Designing a nanobody against an Acinetobacter HTH iclR-type domain-containing protein

Target, from the Acinetobacter HTH iclR-type domain-containing protein: MIKPIRKKLKFVHAFDCFAQIIGLALKTNGRIWSRGVSEHTGVCIRSAQRYLAQLEDYGYLYSDKNTPCGYRPTAKTKQLFEVRG

Starting binder, a nanobody numbered sequentially along its chain: EVQLVESGGGLVQPGGSLRLSCAASGFTFRNSIMAWFRQAPGKEREGVSGIMVIAGLPYYADSVKGRFTISSDNAKNTVYLQMNSLRPEDTAVYYCARFNLFNLRSRDPDGPDYWGKGTLVTVSS

Here is the predicted structure of the unmutated complex.
Amino acid sequence: MIKPIRKKLKFVHAFDCFAQIIGLALKTNGRIWSRGVSEHTGVCIRSAQRYLAQLEDYGYLYSDKNTPCGYRPTAKTKQLFEVRG
Amino acid sequence: EVQLVESGGGLVQPGGSLRLSCAASGFTFRNSIMAWFRQAPGKEREGVSGIMVIAGLPYYADSVKGRFTISSDNAKNTVYLQMNSLRPEDTAVYYCARFNLFNLRSRDPDGPDYWGKGTLVTVSS
Repeated sequence: MIKPIRKKLKFVHAFDCFAQIIGLALKTNGRIWSRGVSEHTGVCIRSAQRYLAQLEDYGYLYSDKNTPCGYRPTAKTKQLFEVRG
Repeated sequence: EVQLVESGGGLVQPGGSLRLSCAASGFTFRNSIMAWFRQAPGKEREGVSGIMVIAGLPYYADSVKGRFTISSDNAKNTVYLQMNSLRPEDTAVYYCARFNLFNLRSRDPDGPDYWGKGTLVTVSS
């Protein structure tokens, strides 16, 4: 088998970023936003903003009314992703 | 025992449509990223689309965005790839693949933990 180069796994990187953002939102006391996501995942701020918007569109995060805009996990996300005894 | 069984491949004319199915068993489906890869003769296997099953979050390669739609039916442990507006360059063996969501590593090039056997899609006049 020819070992694949990292480029061939770009969509896996996107899903890994989604998982990292959801994890960050669940462990953060307070809101998250694009700068913190960019630092955590290593993606640029524009990509972080786009991922946050996508996660909101799918109902996993919701934005607040603050400036700058922050995001929090929805009840759906907490029910689906948190480990509960 | 883990099984990924692809179906729905075949011969279709350019501009046509096909729907691929991948029936999964032997692992916790909701903990998965299910994905479609394809490999044309003489080329490296490439990612086409994926879905984080628990969240319903899809991803598409730029070459298929707008033409292909991935979905899942969690009650049937099945993922689908609806392929519309097919082109000759979409001709390939399409493989279903699984990643464990909780074992993803951003720097790890290992790829999926399970592969199906593939289903051939031929787009030709």

Every structure and binding effect described here is computed, not measured.

1. Problem: Could leucine in place of Ala35 and serine in place of Gly50 give the binder a tighter hold on the target? Solution: No, a looser hold is predicted. In the starting design, Ala35 in CDR1 rests against target Phe11, and Gly50 in CDR2 grazes Phe11 and Phe15. The mutant has no reliable pose, so crowding of these rings by the larger side chains is only a possibility. The starting design stays.

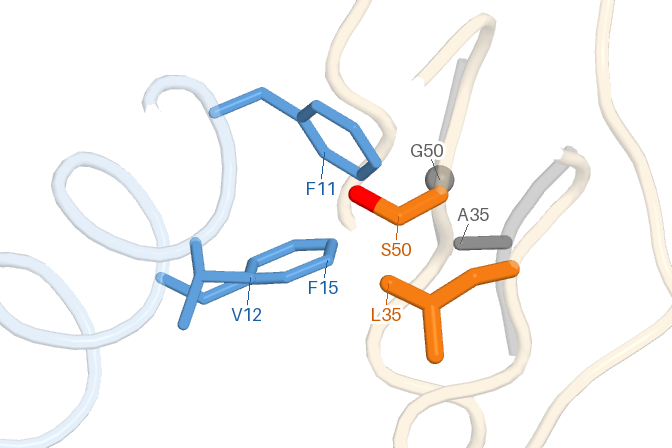
Leucine at 35 and serine at 50 near target Phe11, Val12 and Phe15, with old side chains gray, new ones orange and target residues blue. Each close-up shows one of several predicted models, with close polar atoms joined by dashes; the description keeps to bonds found in a majority of the models.

2. Problem: Do arginine in place of Asn103 and tyrosine in place of Arg105 help or hurt? Solution: Neither, by prediction. Of these CDR3 positions, 103 makes no lasting contact before or after, and 105 only brushes target Asp16 with either side chain. Binder Met52 picks up target Ala19 without evident benefit. Neither change is kept.

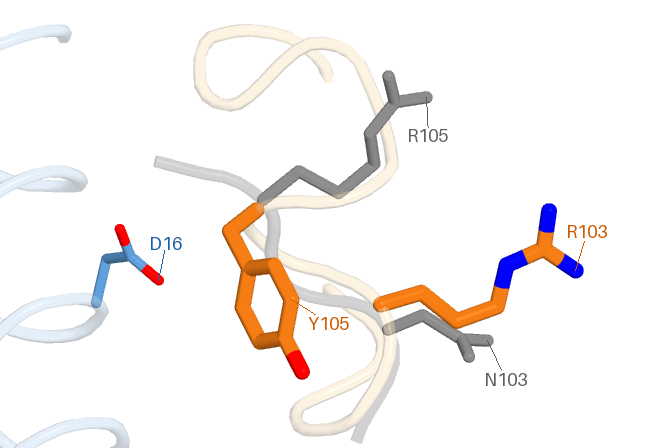
Arginine at 103 and tyrosine at 105, with target Asp16.

3. Problem: Are tryptophan in place of Ile54 and valine in place of Phe99 worth trying? Solution: Probably not; binding is predicted to fall. Ile54 in CDR2 lies against target Leu80 and Phe81, and Phe99 in CDR3 covers Phe11 and Val12. The mutant cannot be placed with confidence. Tryptophan may be too bulky, or valine too short, and both are dropped.

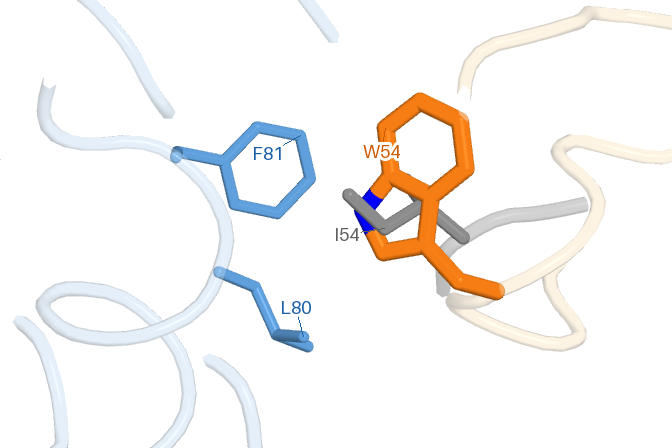
Tryptophan at 54, laid onto the earlier design's pose, with target Leu80 and Phe81.

4. Problem: Do tyrosine in place of Pro109 and glutamate in place of Gly111 compromise binding? Solution: No, a large improvement is predicted. In CDR3, Pro109 skims target Leu9, while the tyrosine finds no steady partner. Gly111 has none either, but glutamate packs against target Pro4 and hydrogen-bonds to the Ile5 backbone. An acid plausibly suits this stretch, rich in lysine and arginine. The pose shifts, and binder Ile33, Phe37 and Arg45 gain target Phe11, Leu9 and Ile2, respectively. Both changes carry forward, with the credit shared.

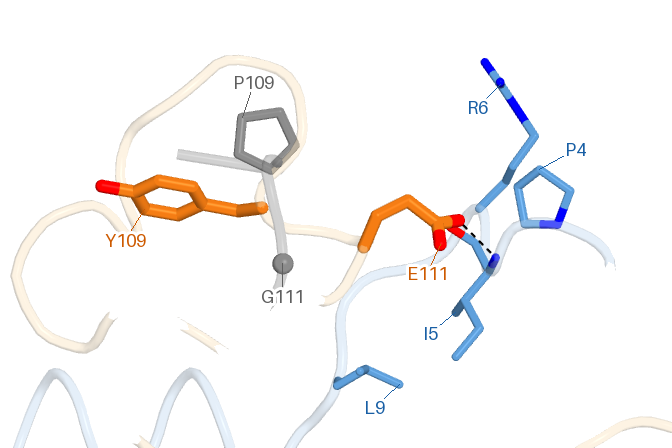
Tyrosine at 109 and glutamate at 111, with target Pro4, Ile5, Arg6 and Leu9.

5. Problem: Could leucine in place of Ala55 and arginine in place of Asn103 tighten the binder's hold? Solution: Yes, a tighter hold is predicted. Leucine in CDR2 keeps alanine's packing and backbone hydrogen bond with target Tyr60 and also reaches Phe81, although binder Pro58 leaves target Tyr58. Position 103 still has no steady contact, so the added hydrophobic packing is the likelier explanation. This mutant becomes the best design so far.

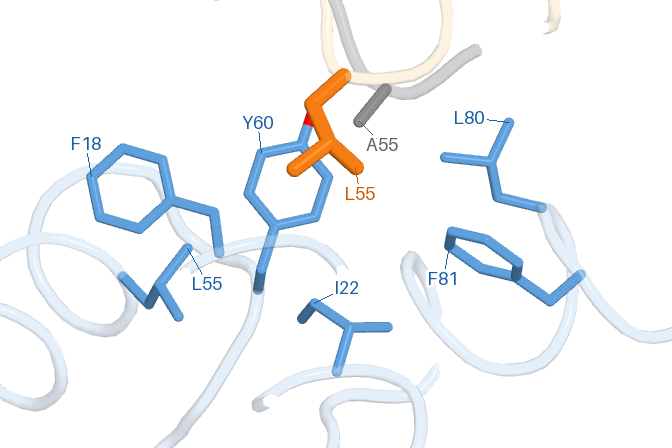
Leucine at binder position 55 among target Phe18, Ile22, Tyr60, Leu80 and Phe81.

6. Problem: Do phenylalanine in place of Tyr59 and methionine in place of Arg105 help or hurt? Solution: They hurt badly, by prediction. Phenylalanine in CDR2 keeps tyrosine's contacts with target Phe11 and Phe15 and adds Phe18. Methionine reaches Ala19 and Phe81, where arginine had no steady partner. But the pose shifts, and binder Ile33, Ala35 and Met52 lose target Val12, Phe11 and Phe15, respectively. The new packing seems a poor trade, and the mutant is discarded.

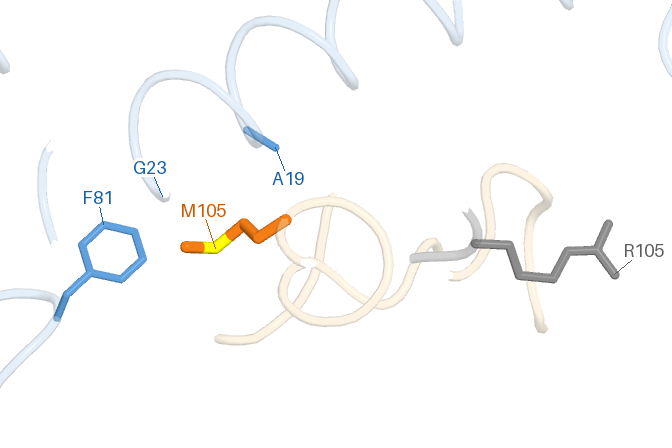
Methionine at 105 with target Ala19, Gly23 and Phe81, the old binder laid onto the new pose.

7. Problem: Is it worth putting glutamate in place of Arg30 and valine in place of Leu104? Solution: Not for binding; no change is expected. Glutamate in CDR1 gives up arginine's hydrogen bond to the backbone of target Leu80, while valine in CDR3 touches Val12 and Asp16 just as leucine does. A new salt bridge from binder Arg105 to Asp16 may offset the loss. The best design so far stands.

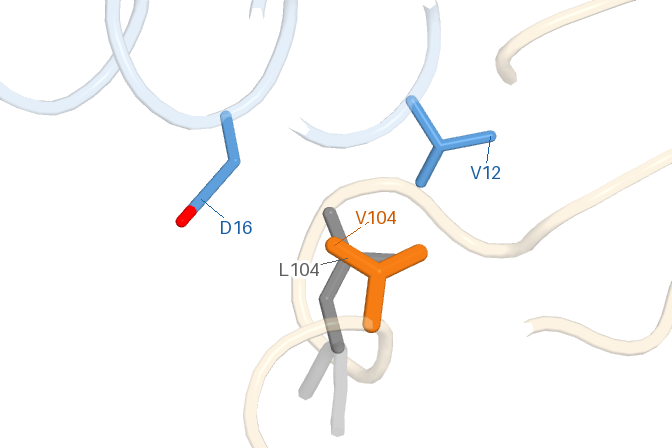
Valine at 104 with target Val12 and Asp16.

8. Problem: Do isoleucine in place of Ala35 and tryptophan in place of Tyr109 compromise binding? Solution: Yes, severely, according to the prediction. Position 35 still meets target Phe11, but 109 moves from Arg6 and Lys7, where the tyrosine has settled, to Val12. Binder Ile33, Phe99 and Leu101 lose target Val12, Leu9 and Phe15, respectively. As in mutant 1, a larger residue at 35 accompanies a loss, suggesting limited room, though tryptophan may also contribute. Neither is kept.

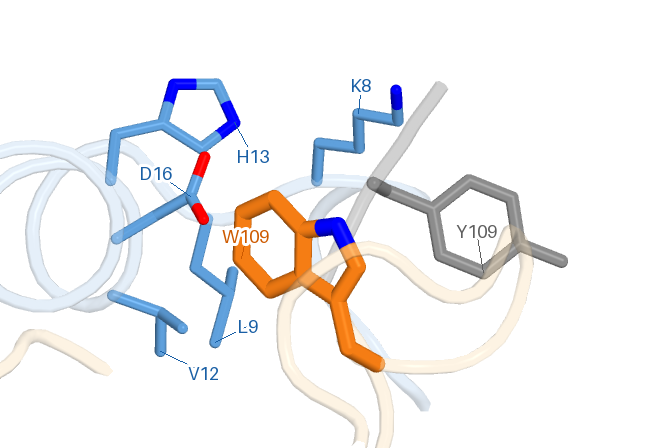
Tryptophan at 109 with target Lys8, Leu9, Val12, His13 and Asp16, the old binder laid onto the new pose.

9. Problem: Could phenylalanine in place of Gly56 and glycine in place of Asp110 give a tighter hold? Solution: No, the predicted hold stays similar. Position 56 in CDR2 only grazes target Tyr60 either way. Asp110 in CDR3 hydrogen-bonds to the backbone at target Lys7 and Leu9 and packs against Lys8, Leu9 and Val12; glycine merely brushes Leu9. Binder Tyr109 moves from Lys7 to His13 and Asp16, perhaps compensating. The changes are set aside.

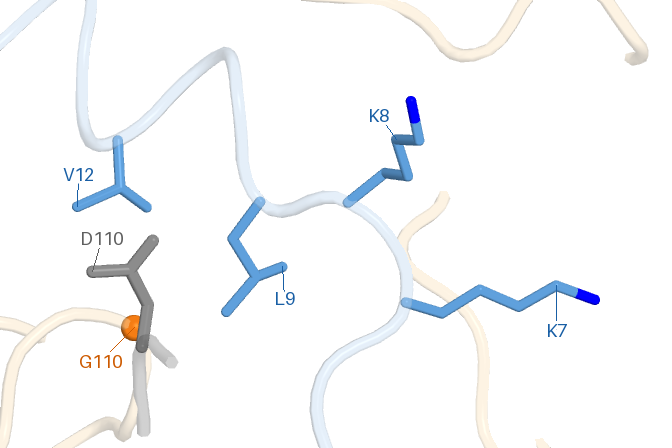
Glycine at 110 with target Lys7, Lys8, Leu9 and Val12.

10. Problem: Do tyrosine in place of Ile33 and methionine in place of Phe99 help or hurt? Solution: They are predicted to hurt greatly. Ile33 in CDR1 spans target Phe11, Val12 and Phe15, but tyrosine keeps only Phe15. Phe99 spans Leu9, Phe11 and Val12, but methionine keeps only Phe11. Binder Arg30 also loses its bond to target Leu80. Shape seems to matter on this hydrophobic patch, and the original residues stay.

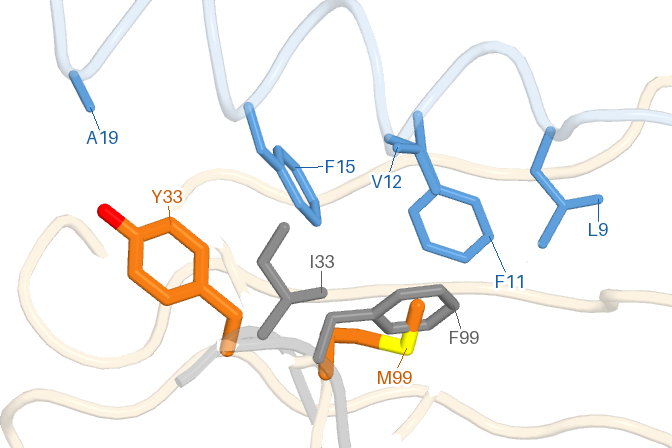
Tyrosine at 33 and methionine at 99, with target Leu9, Phe11, Val12, Phe15 and Ala19.

11. Problem: Would glutamate in place of Asp108 and histidine in place of Glu111 be worthwhile? Solution: Probably not; binding is predicted to fall sharply. Asp108 in CDR3 only skims target Lys7 and Lys8, whereas Glu111 packs against Pro4 and Ile5 and bonds to the Ile5 backbone. Neither replacement holds a contact, and binder Tyr109 and Asp110 let go of Lys7. Glu111 may therefore anchor this part of the loop. The mutant is dropped.

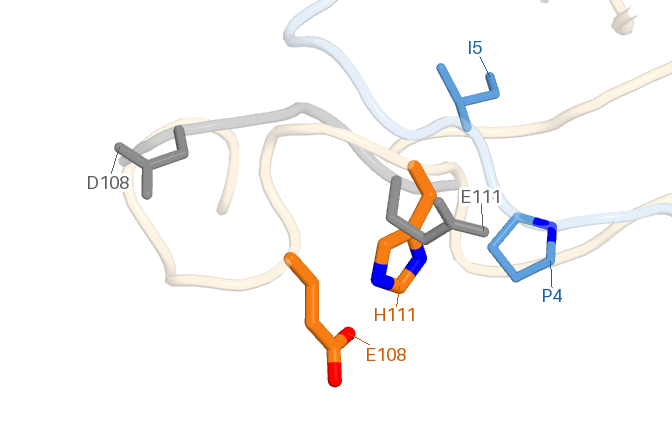
Glutamate at 108 and histidine at 111, with target Pro4 and Ile5.

12. Problem: Do phenylalanine in place of Ile51 and tyrosine in place of Leu104 compromise binding? Solution: No, an improvement is predicted. The new side chains' contacts do not explain it: position 51 in CDR2 still just grazes target Phe15, and tyrosine gives up leucine's packing on Val12 and Asp16. The benefit may be indirect. Binder Arg103 now forms a salt bridge with target Asp16 and Glu111 adds a bond to the Arg6 backbone, although binder Asp110 comes near the like-charged Asp16. This is now the best design so far.

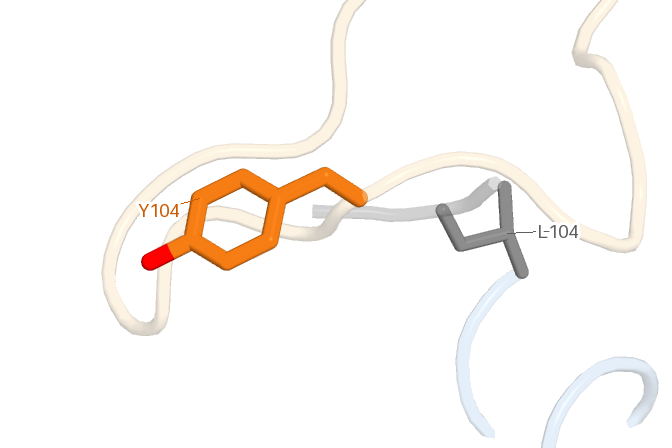
Tyrosine at 104, the old binder laid onto the new pose, with no target residue close enough to draw.

13. Problem: Could serine in place of the binder's Leu55 and asparagine in place of Arg105 tighten the hold? Solution: No, a far looser hold is predicted. The leucine now nestles against target Ile22, Tyr60 and Phe81, and Arg105 lies against Asp16. The mutant yields no dependable pose, but small, polar serine is presumably a poor substitute in that hydrophobic site, and asparagine removes a charge that complements Asp16. Neither carries forward.

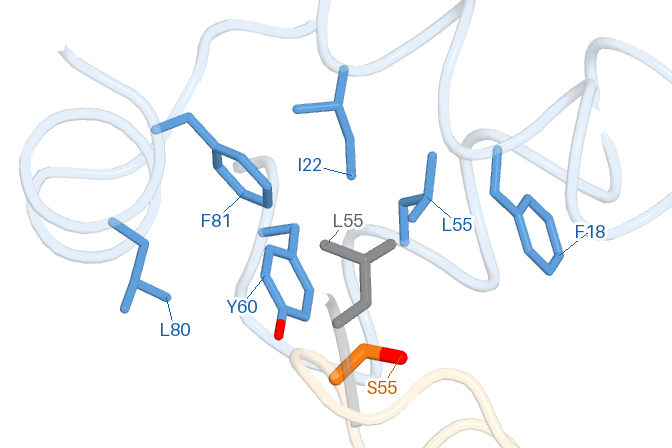
Serine at binder position 55 with target Phe18, Ile22, Tyr60, Leu80 and Phe81.

14. Problem: Do threonine in place of Asn31 and methionine in place of Arg107 help or hurt? Solution: Neither, in the prediction. Position 31 in CDR1 has no steady partner either way. In CDR3, Arg107 brushes target Lys8, and methionine bonds to it through its own backbone, which needs no particular side chain. Binder Glu44 gains a salt bridge with target Lys7, to no apparent advantage. The changes are not kept.

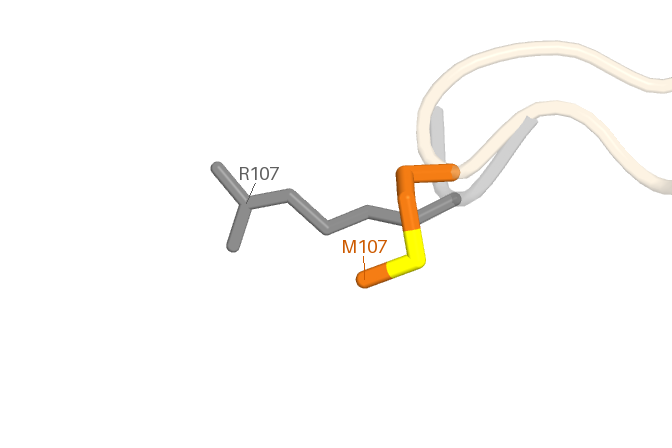
Methionine at 107, with no target residue close enough to draw.

15. Problem: Are tyrosine in place of Phe102 and methionine in place of Arg107 worth having? Solution: Not for binding; no change is expected. Phe102 in CDR3 has no lasting contact, and tyrosine only grazes target Phe81. Position 107 skims Lys8 with either residue. Both seem peripheral, and the best design so far remains.

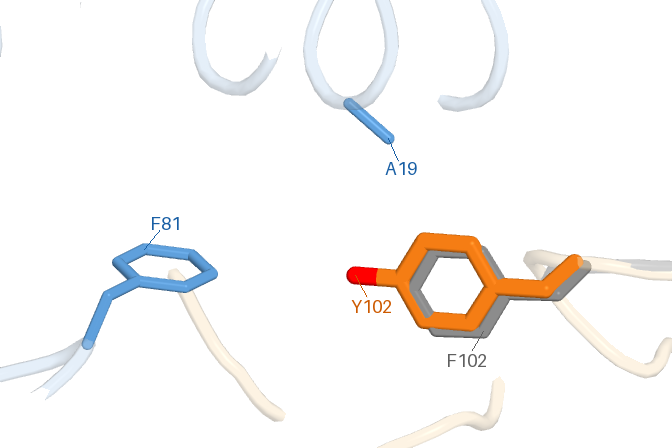
Tyrosine at 102 with target Ala19 and Phe81.

16. Problem: Do isoleucine in place of the binder's Leu55 and phenylalanine in place of Glu111 compromise binding? Solution: Yes, a large loss is predicted. Isoleucine keeps target Tyr60 but loses Ile22 and Phe81, perhaps because it branches closer to the backbone. Phenylalanine keeps Pro4, but its ring cannot make glutamate's hydrogen bonds to Ile5 and Arg6. Binder Arg103 and Arg105 also leave target Asp16. Both changes are discarded.

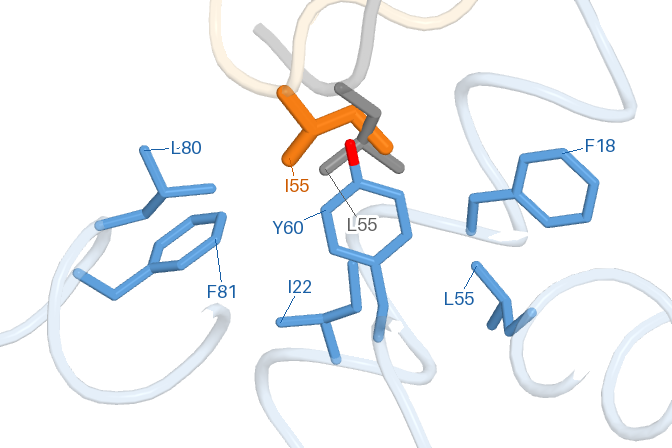
Isoleucine at binder position 55 with target Phe18, Ile22, Tyr60, Leu80 and Phe81.

17. Problem: Could methionine in place of Phe51 and leucine in place of Glu111 give a tighter hold? Solution: No, a looser hold is predicted. Position 51 remains at the fringe of target Phe15. Leucine packs against Ile5 but loses Pro4 and the hydrogen bonds. As with histidine and phenylalanine at 111, binder Asp110 loses its backbone bond to target Lys7, supporting glutamate's role as an anchor. The best design so far holds.

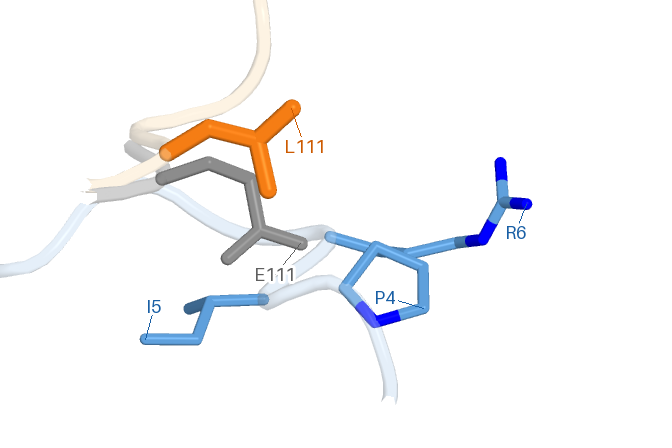
Leucine at 111 with target Pro4, Ile5 and Arg6.

18. Problem: Do threonine in place of the binder's Leu55 and glycine in place of Asp110 help or hurt? Solution: They are predicted to hurt a great deal. Threonine keeps target Tyr60 but misses Ile22 and Phe81. Glycine again forfeits the bonds to Lys7 and Leu9, and the Arg103 salt bridge to target Asp16 disappears. Since mutant 9 tolerates this glycine, threonine is the stronger suspect, though that was in a different background. Neither is kept.

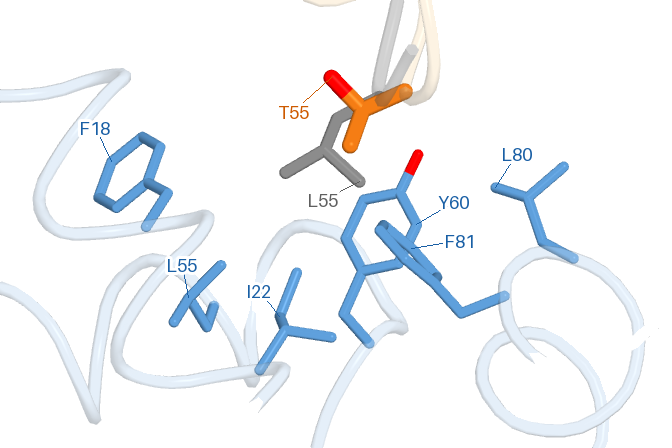
Threonine at binder position 55 with target Phe18, Ile22, Tyr60, Leu80 and Phe81.

The best design overall is mutant 12, which carries Phe51, Leu55, Arg103, Tyr104, Tyr109 and Glu111. It is predicted to bind far better than the start, with a confidently modelled interface.

Final binder: EVQLVESGGGLVQPGGSLRLSCAASGFTFRNSIMAWFRQAPGKEREGVSGFMVILGLPYYADSVKGRFTISSDNAKNTVYLQMNSLRPEDTAVYYCARFNLFRYRSRDYDEPDYWGKGTLVTVSS

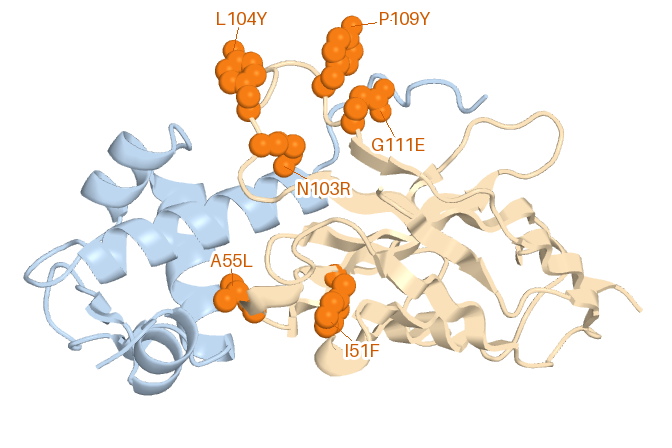
The final complex, with the target pale blue, the binder pale orange and side chains that differ from the start as orange spheres.

What does this target want from a binder? The predictions favor closely fitted hydrophobic residues over target Phe11, Val12 and Phe15, supplied by binder Ile33, a small Ala35, Met52, Tyr59 and Phe99. They favor leucine at binder position 55, reaching target Ile22, Tyr60 and Phe81, and glutamate at 111, bonding to the backbone of target Ile5 and Arg6. Binder Tyr109, Asp110 and the framework's Phe37, Arg45, Tyr95 and Trp115 line that same N-terminal stretch, while Arg103 pairs with target Asp16.

The predictions argue against enlarging position 35, putting short or beta-branched residues at 55, and replacing Phe99 or Glu111. Mutants with changes at 31, 56, 102 and 107 show little predicted effect. Because every mutant pairs two changes, these preferences remain inferences, firmest where different mutants agree, as at 55 and 111.